Designing a minibinder for a DUF7508 domain-containing protein

The target is a DUF7508 domain-containing protein from Nitrososphaerota.

Target sequence: MMADNITWSDWLDYSKEQISKTPQESGVYMMHAAMKILYIGNSDNLRQTILESLNDNCTKDARRFRYSAIINHEEIKTQLLKEYQEKHDGKLPKCMESA

Starting binder sequence: NEEDDENYLLDEQMEFGRSSISVFKQRVKESIAAYIKAGKSKKAKKKLIKKLRAARRTFLRDLRKLRKAIIKKLRKQ

Structure prediction before any mutation:
């Protein structure tokens, strides 16, 4: 699977302290609560984007996150979402669904 | 895909398990580092013990959740 070809950080507490240690680099990230992935995203600045997610009404409920600093993050995000949807009957992660 | 229903279940539950282990290790590491930075005082020792107990409680809660999820899926088969 394409996700197996990138190097993920360890899962980290979804806290301002841990997010502030995340590199200011481009890449992909995901958040989960319990056993559910809530969001899969990409960014030109992982630290800034994940810090901003603390204020979003849905992603603020995350408990843990991880990231991978990579240049081709748009392509990789698309592949990660495709793999997620294949495993979940076409559904998106909870925080990416329309309200 | 009928190829590997057990492997598919393991992927999600394994990620949660990896997450639980990773967070526990990070919390322990940071708690010990803070204790050392505070000069290993009696006050800092009490804070360390409290943080280690909290990290352990969260880890054990995660393991109970993982066990319950595995059993529930097995009963649906």
């Amino acid at each position: 699977m394409m996700a197996d070809n990138i190097t993920w950080s360890d899962w980290l507490d979804y806290s301002k302290e841990q997010i502030s240690k995340t590199p200011q680099e481009s890449g992909v990230y995901m958040m989960h609560a319990a056993m559910k992935i809530l969001y899969i995203g990409n960014s030109d600045n992982l630290r800034q984007t994940i810090l901003e997610s603390l204020n979003d009404n849905c992603t603020k409920d995350a408990r843990r996150f991880r990231y991978s600093a990579i240049i081709n993050h748009e392509e990789i995000k698309t592949q990660l979402l495709k793999e997620y949807q294949e495993k979940h009957d076409g559904k998106l992660p909870k925080c990416m669904e329309s309200a | 895909n009928e190829e590997d229903d057990e492997n598919y279940l393991l992927d999600e539950q394994m990620e949660f398990g990896r997450s639980s282990i990773s967070v526990f290790k990070q919390r322990v590491k940071e708690s010990i580092a803070a204790y050392i930075k505070a000069g290993k005082s009696k006050k800092a020792k009490k804070k360390l013990i409290k943080k280690l107990r909290a990290a352990r409680r969260t880890f054990l809660r995660d393991l109970r959740k993982l066990r319950k999820a595995i059993i529930k899926k097995l009963r649906k088969q």

All structures and effects on binding described here are computed, and none has been tested by experiment.

1. Would Q26N, in helix 1, make the binder better? Result: Probably, yes. Binder Gln26 only grazes target Gln18, whereas Asn26 forms a hydrogen bond with it. Asparagine carries the same amide on a shorter side chain, which may position it better for this partner. The mutant becomes the parent sequence, on which further substitutions are made and judged.

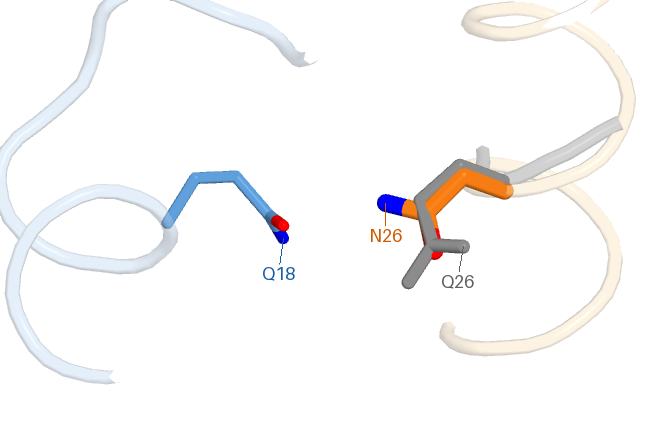
Q26N is shown with the old side chain in gray, the new one in orange and target Gln18 in blue. Throughout, dashed lines are the polar contacts of just the one model drawn; a bond that most other predictions lack is treated as absent in the text.

2. Would E12F, in helix 1, be a gain or a loss for binding to the target? Result: Neither one, by prediction. Binder Glu12 brushes target Met35, Lys36, Ile37 and His88, while Phe12 packs against His32, Met35, Lys36 and Ile37. Binder Ser19 also settles against target His32, but binder Ser20 loses its hydrogen bond to target Arg64. These changes may offset each other, and the parent sequence keeps Glu12.

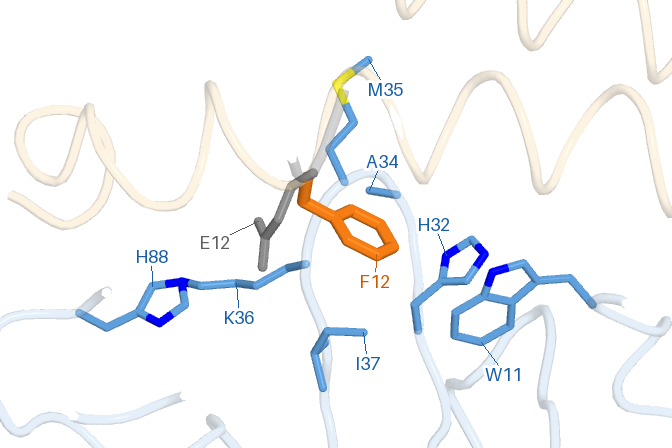
E12F is shown with target residues including His32, Met35, Lys36, Ile37 and His88.

3. Is the F16Q mutant a weaker or stronger partner for the target? Result: Much weaker, the prediction suggests. From helix 1, binder Phe16 rests against target Ala34 and Met35. With glutamine there, the binder cannot be placed reliably on the target. A polar amide is probably a poor replacement for an aromatic ring on this nonpolar loop, so Phe16 stays.

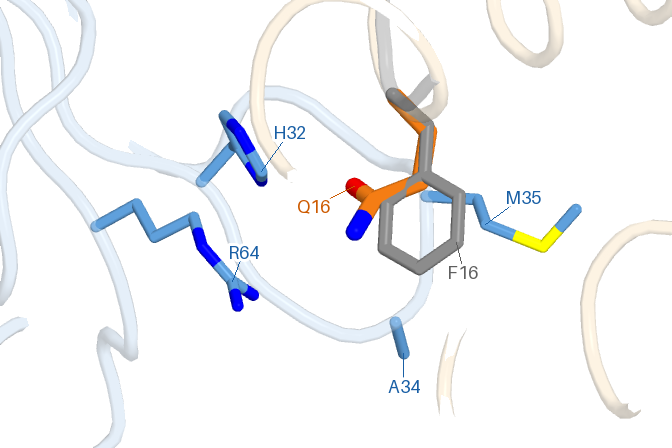
F16Q is shown with target His32, Ala34, Met35 and Arg64.

4. Assume S19M is introduced in helix 1. Is binding predicted to drop? Result: Yes, it is predicted to drop sharply. Binder Ser19 lies against target Trp11 and hydrogen-bonds to His32 and Arg64. Met19 touches all three but forms neither bond. Binder Ser20 also loses its bond to target Arg64, and binder Ala69 its contact with target Met35. The site seems to need a small polar group, and serine is retained.

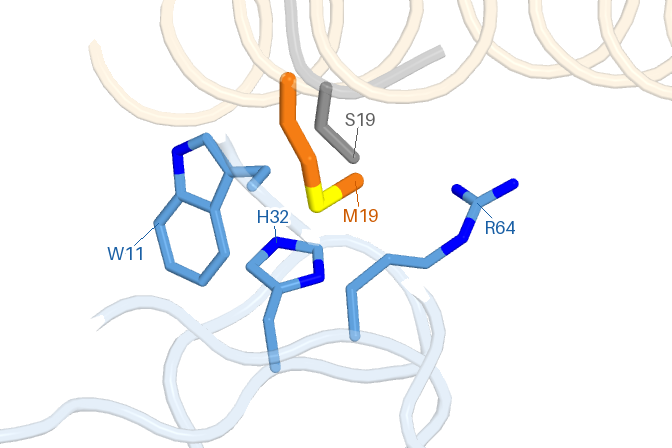
S19M is shown with target Trp11, His32 and Arg64.

5. Does predicted binding rise after D62Y? Result: No, it falls steeply. Binder Asp62 reaches from helix 2 to form a salt bridge with target Arg64, and the tyrosine mutant yields no trustworthy model of the complex. Either the missing negative charge or the added bulk could be responsible. The parent sequence keeps Asp62.

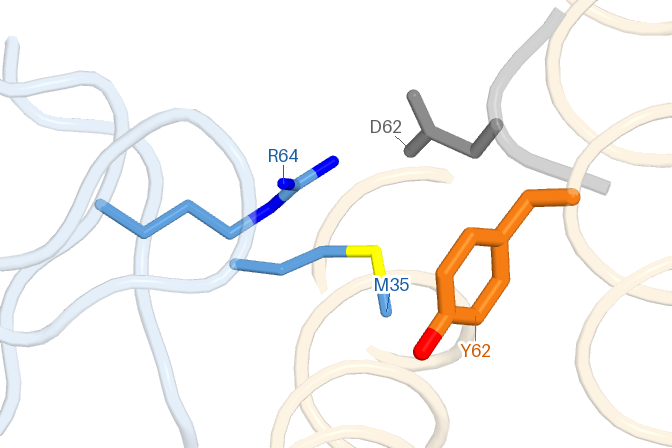
D62Y is shown with target Met35 and Arg64.

6. Would N26T make the binder better? Result: Probably not; predicted binding looks unchanged. The hydrogen bond from binder Asn26 to target Gln18 gives way to glancing contacts between Thr26 and target Leu12 and Gln18. Losing that bond has no clear cost, so it may not be the whole reason asparagine improves on glutamine. Asn26 remains.

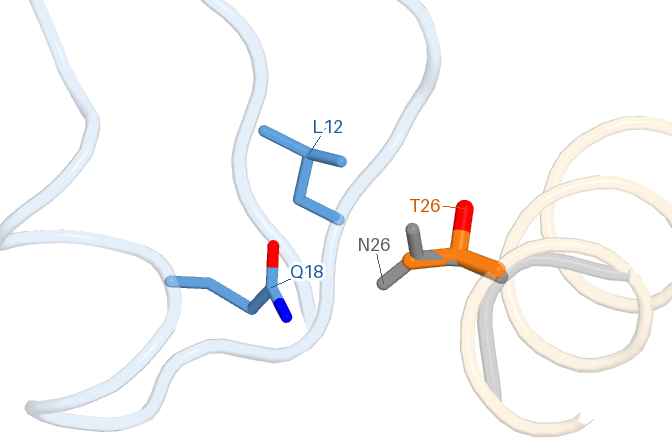
N26T is shown with target Leu12 and Gln18.

7. Would D62V be a gain or a loss for binding? Result: A large predicted loss. Valine cannot reproduce the salt bridge from binder Asp62 to target Arg64, and the binder's placement again becomes uncertain. Since compact valine and bulky tyrosine both fare badly, lost charge is a likelier explanation than size. The substitution is discarded.

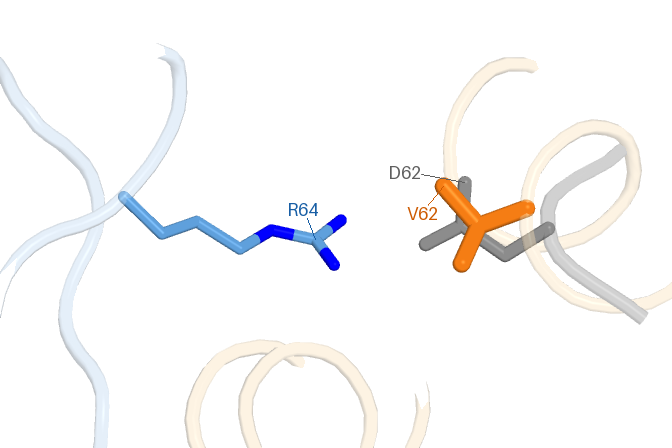
D62V is shown with target Arg64, the mutant superimposed on the pose of its parent sequence.

8. Is the N26L mutant a weaker or stronger partner for the target? Result: Apparently neither, as modeled. Binder Leu26 cannot keep the hydrogen bond to target Gln18 and only skims that residue and Leu12. Elsewhere, binder Gln13 meets target Met35, and binder Arg27 comes near the similarly charged target Arg64. A nonpolar side chain seems tolerated here without adding anything, so Asn26 is kept.

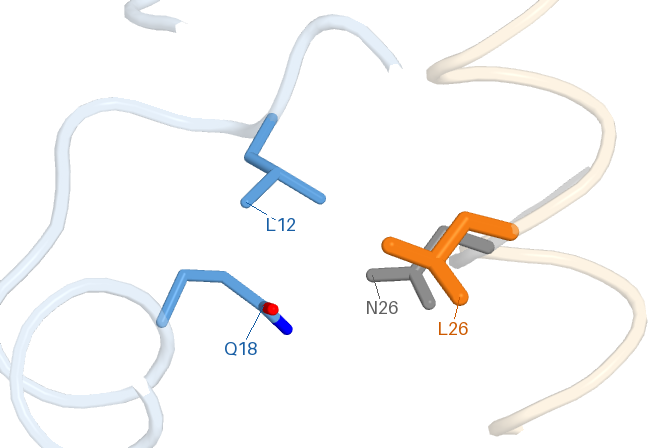
N26L is shown with target Leu12 and Gln18.

9. Assume R27N is introduced in helix 1. Is binding predicted to drop? Result: Yes, and by a wide margin. The salt bridge between binder Arg27 and target Asp13 becomes a hydrogen bond from Asn27. A short, neutral amide apparently cannot replace the charged pairing, even with a new contact between binder Gln13 and target Met35. Arg27 stays.

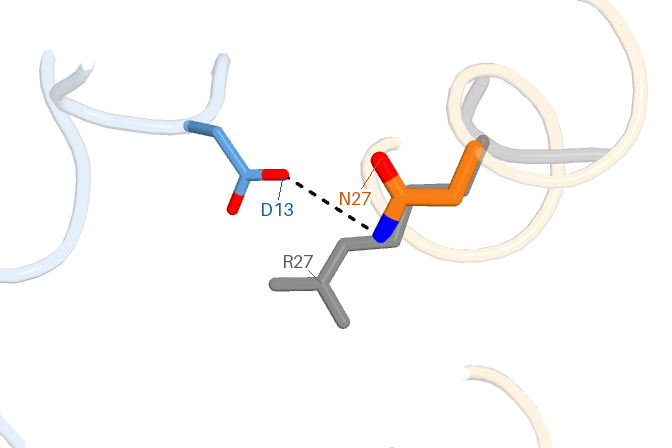
R27N is shown with target Asp13.

10. Does predicted binding rise after E3D? Result: No, it stays flat. Position 3 lies in the binder's N-terminal loop, where neither glutamate nor aspartate makes lasting contact with the target. Shortening a side chain while preserving its charge probably matters little there. The parent sequence is unchanged.

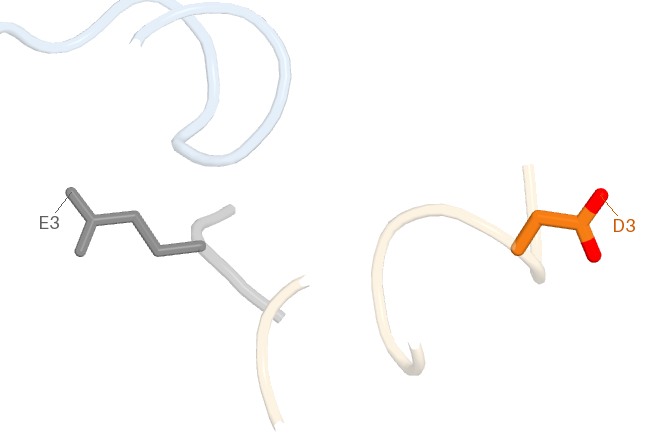
E3D is shown with the earlier binder superimposed on the new pose and no target residue near enough to draw.

11. Would E12M make the binder better? Result: Probably not; modeled binding looks much the same. Binder Met12 packs against target Ile37, which Glu12 only brushes, and binder Ser19 gains contact with target His32. As with phenylalanine, extra nonpolar contact from this position brings no clear benefit. Glu12 is retained.

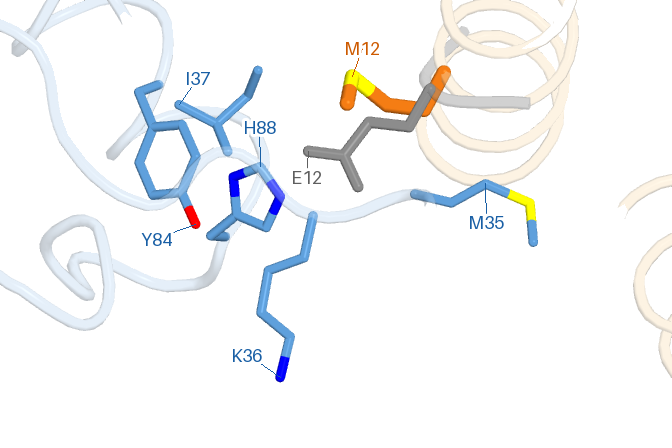
E12M is shown with target Met35, Lys36, Ile37, Tyr84 and His88.

12. Would K73R, in helix 2, be a gain or a loss for binding? Result: A predicted gain. Neither Lys73 nor Arg73 of the binder touches the target consistently. Binder Gln13 now packs against target Met35, but that also happens with N26L and R27N, which bring no improvement. The contacts therefore leave this gain unexplained. Arg73 joins Asn26 in the parent sequence.

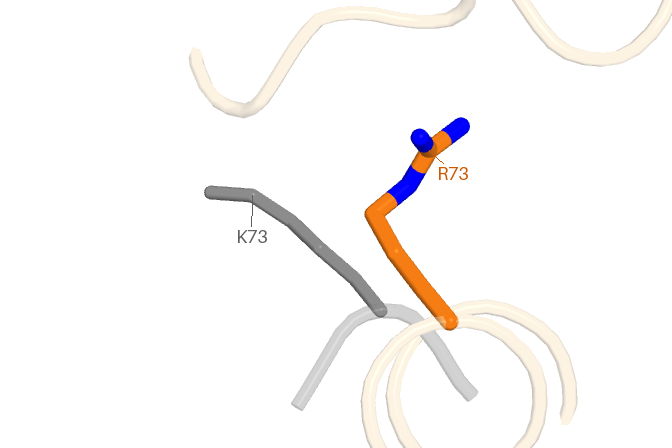
K73R is shown with no target residue near enough to draw.

13. Is the L9P mutant a weaker or stronger partner for the target? Result: Stronger, according to the prediction. Binder Leu9, in the loop before helix 1, has no stable contact with the target. Pro9 rests against target His88, and binder Glu12 gains packing against target Ile37. Proline restricts the backbone, so it may steady the loop as well as supplying a contact surface. Pro9 is carried forward in the parent sequence.

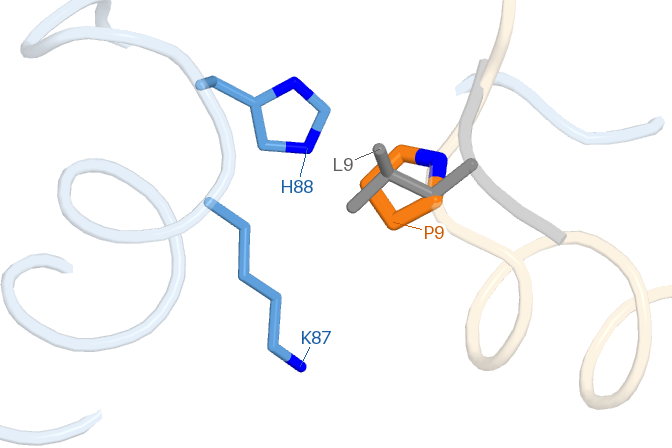
L9P is shown with target Lys87 and His88.

14. Assume K45R is introduced in helix 2. Is binding predicted to drop? Result: No, it is predicted to stay level. Binder position 45 keeps its positive charge and has no regular partner on the target before or after. The benefit seen at position 73 evidently does not extend to every exchange of lysine for arginine. Lys45 remains.

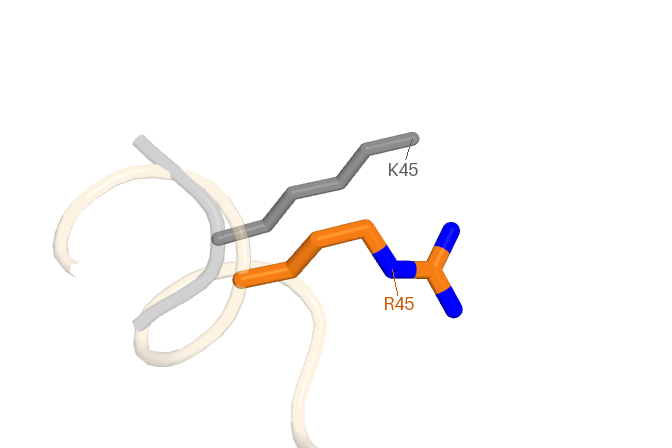
K45R is shown with no target residue in drawing range.

15. Does predicted binding rise after R27K? Result: No, it falls a long way. Binder Lys27 still forms a salt bridge with target Asp13, so the contacts alone do not account for the loss. Arginine's longer reach and flat guanidinium group may provide a hydrogen-bonding geometry that neither lysine nor asparagine can match. The parent sequence keeps Arg27.

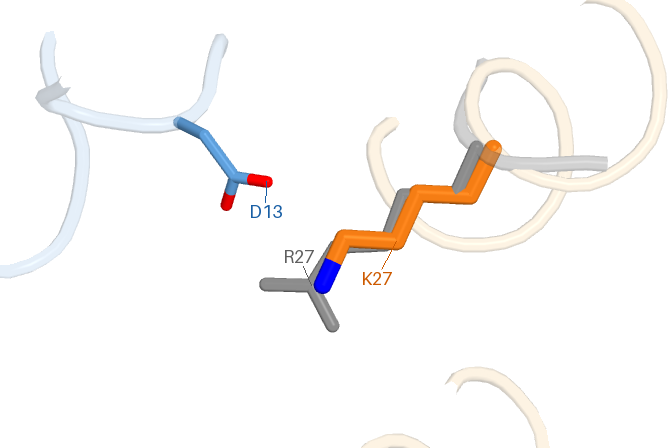
R27K is shown with target Asp13.

16. Would N1W make the binder better? Result: Probably not; computed binding looks unchanged. At the tip of the binder's N-terminal loop, neither Asn1 nor Trp1 settles on the target. A large aromatic ring presumably offers little without a surface to lie against, and the substitution is not kept.

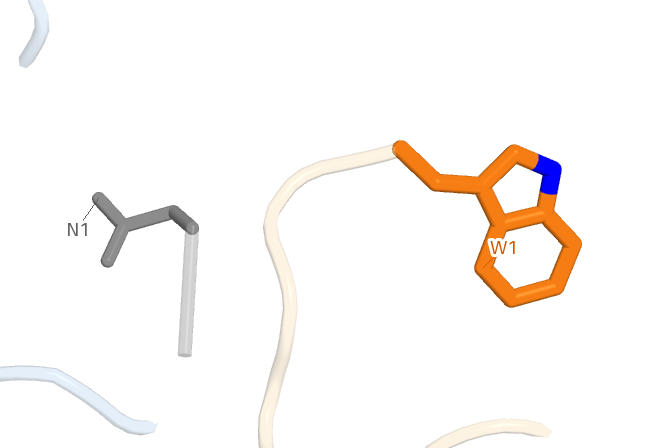
N1W is shown with the earlier binder superimposed on the new pose and no target residue close enough to include.

17. Would E30K, in helix 1, be a gain or a loss for binding? Result: A predicted loss. Binder Glu30 forms a salt bridge with target Lys21 and a hydrogen bond with Gln18, although it sits near the negative Glu17. Lys30 reverses the arrangement, pairing with target Glu17 while facing the positive Lys21, and the bond to Gln18 disappears. Binder Val23 gains contact with target Asp13, while binder Glu15 stops packing against target Trp11. On balance this mixed patch seems to prefer glutamate, which stays.

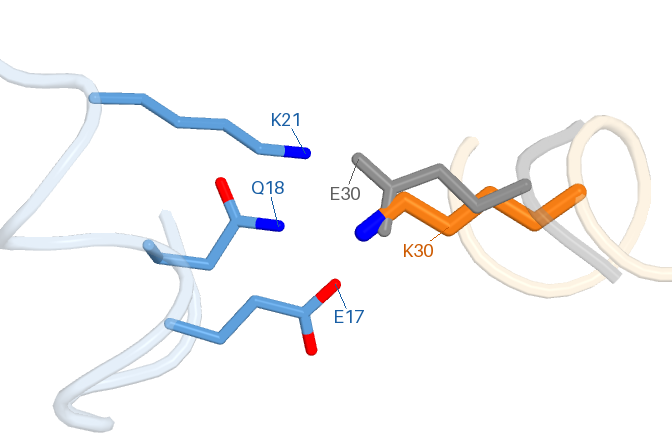
E30K is shown with target Glu17, Gln18 and Lys21.

18. Is the E15S mutant a weaker or stronger partner for the target? Result: Neither, it appears from the prediction. In helix 1, binder Glu15 packs against and hydrogen-bonds to target Trp11, and forms a salt bridge with Arg66. Ser15 keeps only the hydrogen bond, while binder Ser22 gains contact with target Asp10. The salt bridge thus seems dispensable, or its loss is compensated. The parent sequence retains Glu15.

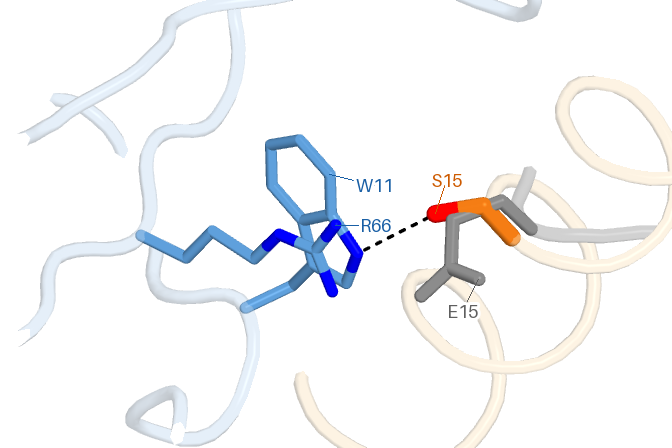
E15S is shown with target Trp11 and Arg66.

19. Assume N26S is introduced. Is binding predicted to drop? Result: No, it is predicted to hold steady. In this comparison binder Asn26 only grazes target Gln18, as does Ser26, and binder Val23 gains contact with target Asp13. Serine, threonine and leucine all roughly match asparagine, suggesting that removing the longer glutamine matters more than making a particular bond. Asn26 is kept.

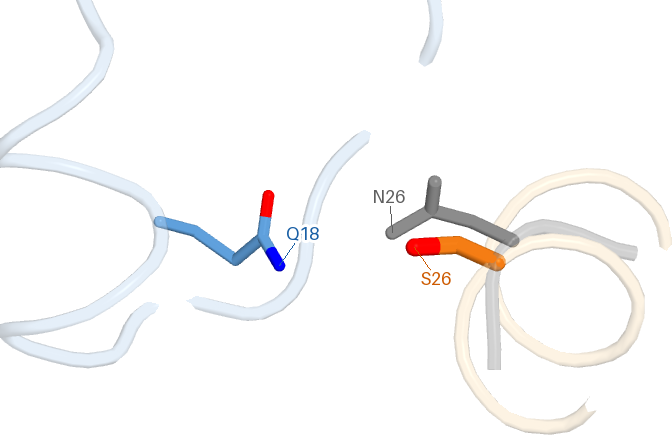
N26S is shown with target Gln18.

The best design overall carries L9P/Q26N/K73R. It is predicted to bind far better than the starting binder, and its interface is modeled with confidence.

Final binder sequence: NEEDDENYPLDEQMEFGRSSISVFKNRVKESIAAYIKAGKSKKAKKKLIKKLRAARRTFLRDLRKLRKAIIKRLRKQ

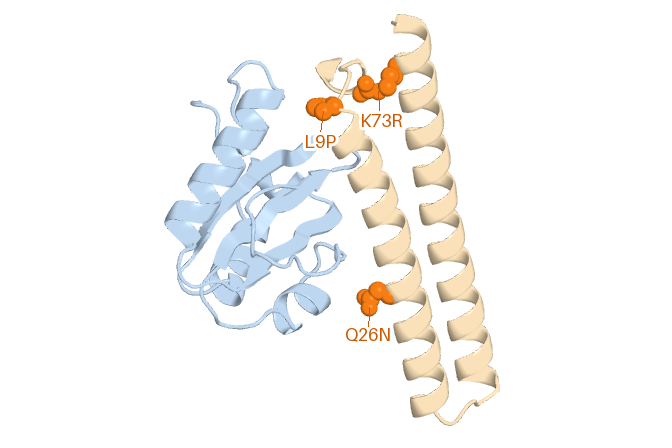
The whole final complex is shown with the target in pale blue, the binder in pale orange and the side chains of L9P/Q26N/K73R as orange spheres.

The predictions favor a binder that meets target Arg64 with polar partners: a small hydroxyl at binder Ser19, which also bonds to target His32, and a negative charge at binder Asp62. They also favor an aromatic ring at binder position 16 against target Ala34 and Met35, and specifically arginine at position 27 opposite target Asp13. Every substitution tried at these four positions brings a large predicted loss, so they appear to carry the interface.

Around that core, the models favor binder Glu30 facing target Gln18 and Lys21, binder Pro9 against target His88, and a side chain shorter than glutamine at position 26. Binder Arg73 also helps, for reasons that remain unclear. Nonpolar replacements at binder position 12, serine at 15 and the substitutions tried at 1, 3 and 45 make little predicted difference. The changes the predictions argue against are a polar amide at 16, nonpolar bulk at 19, asparagine or even lysine at 27, charge reversal at 30 and removal of the acid at 62.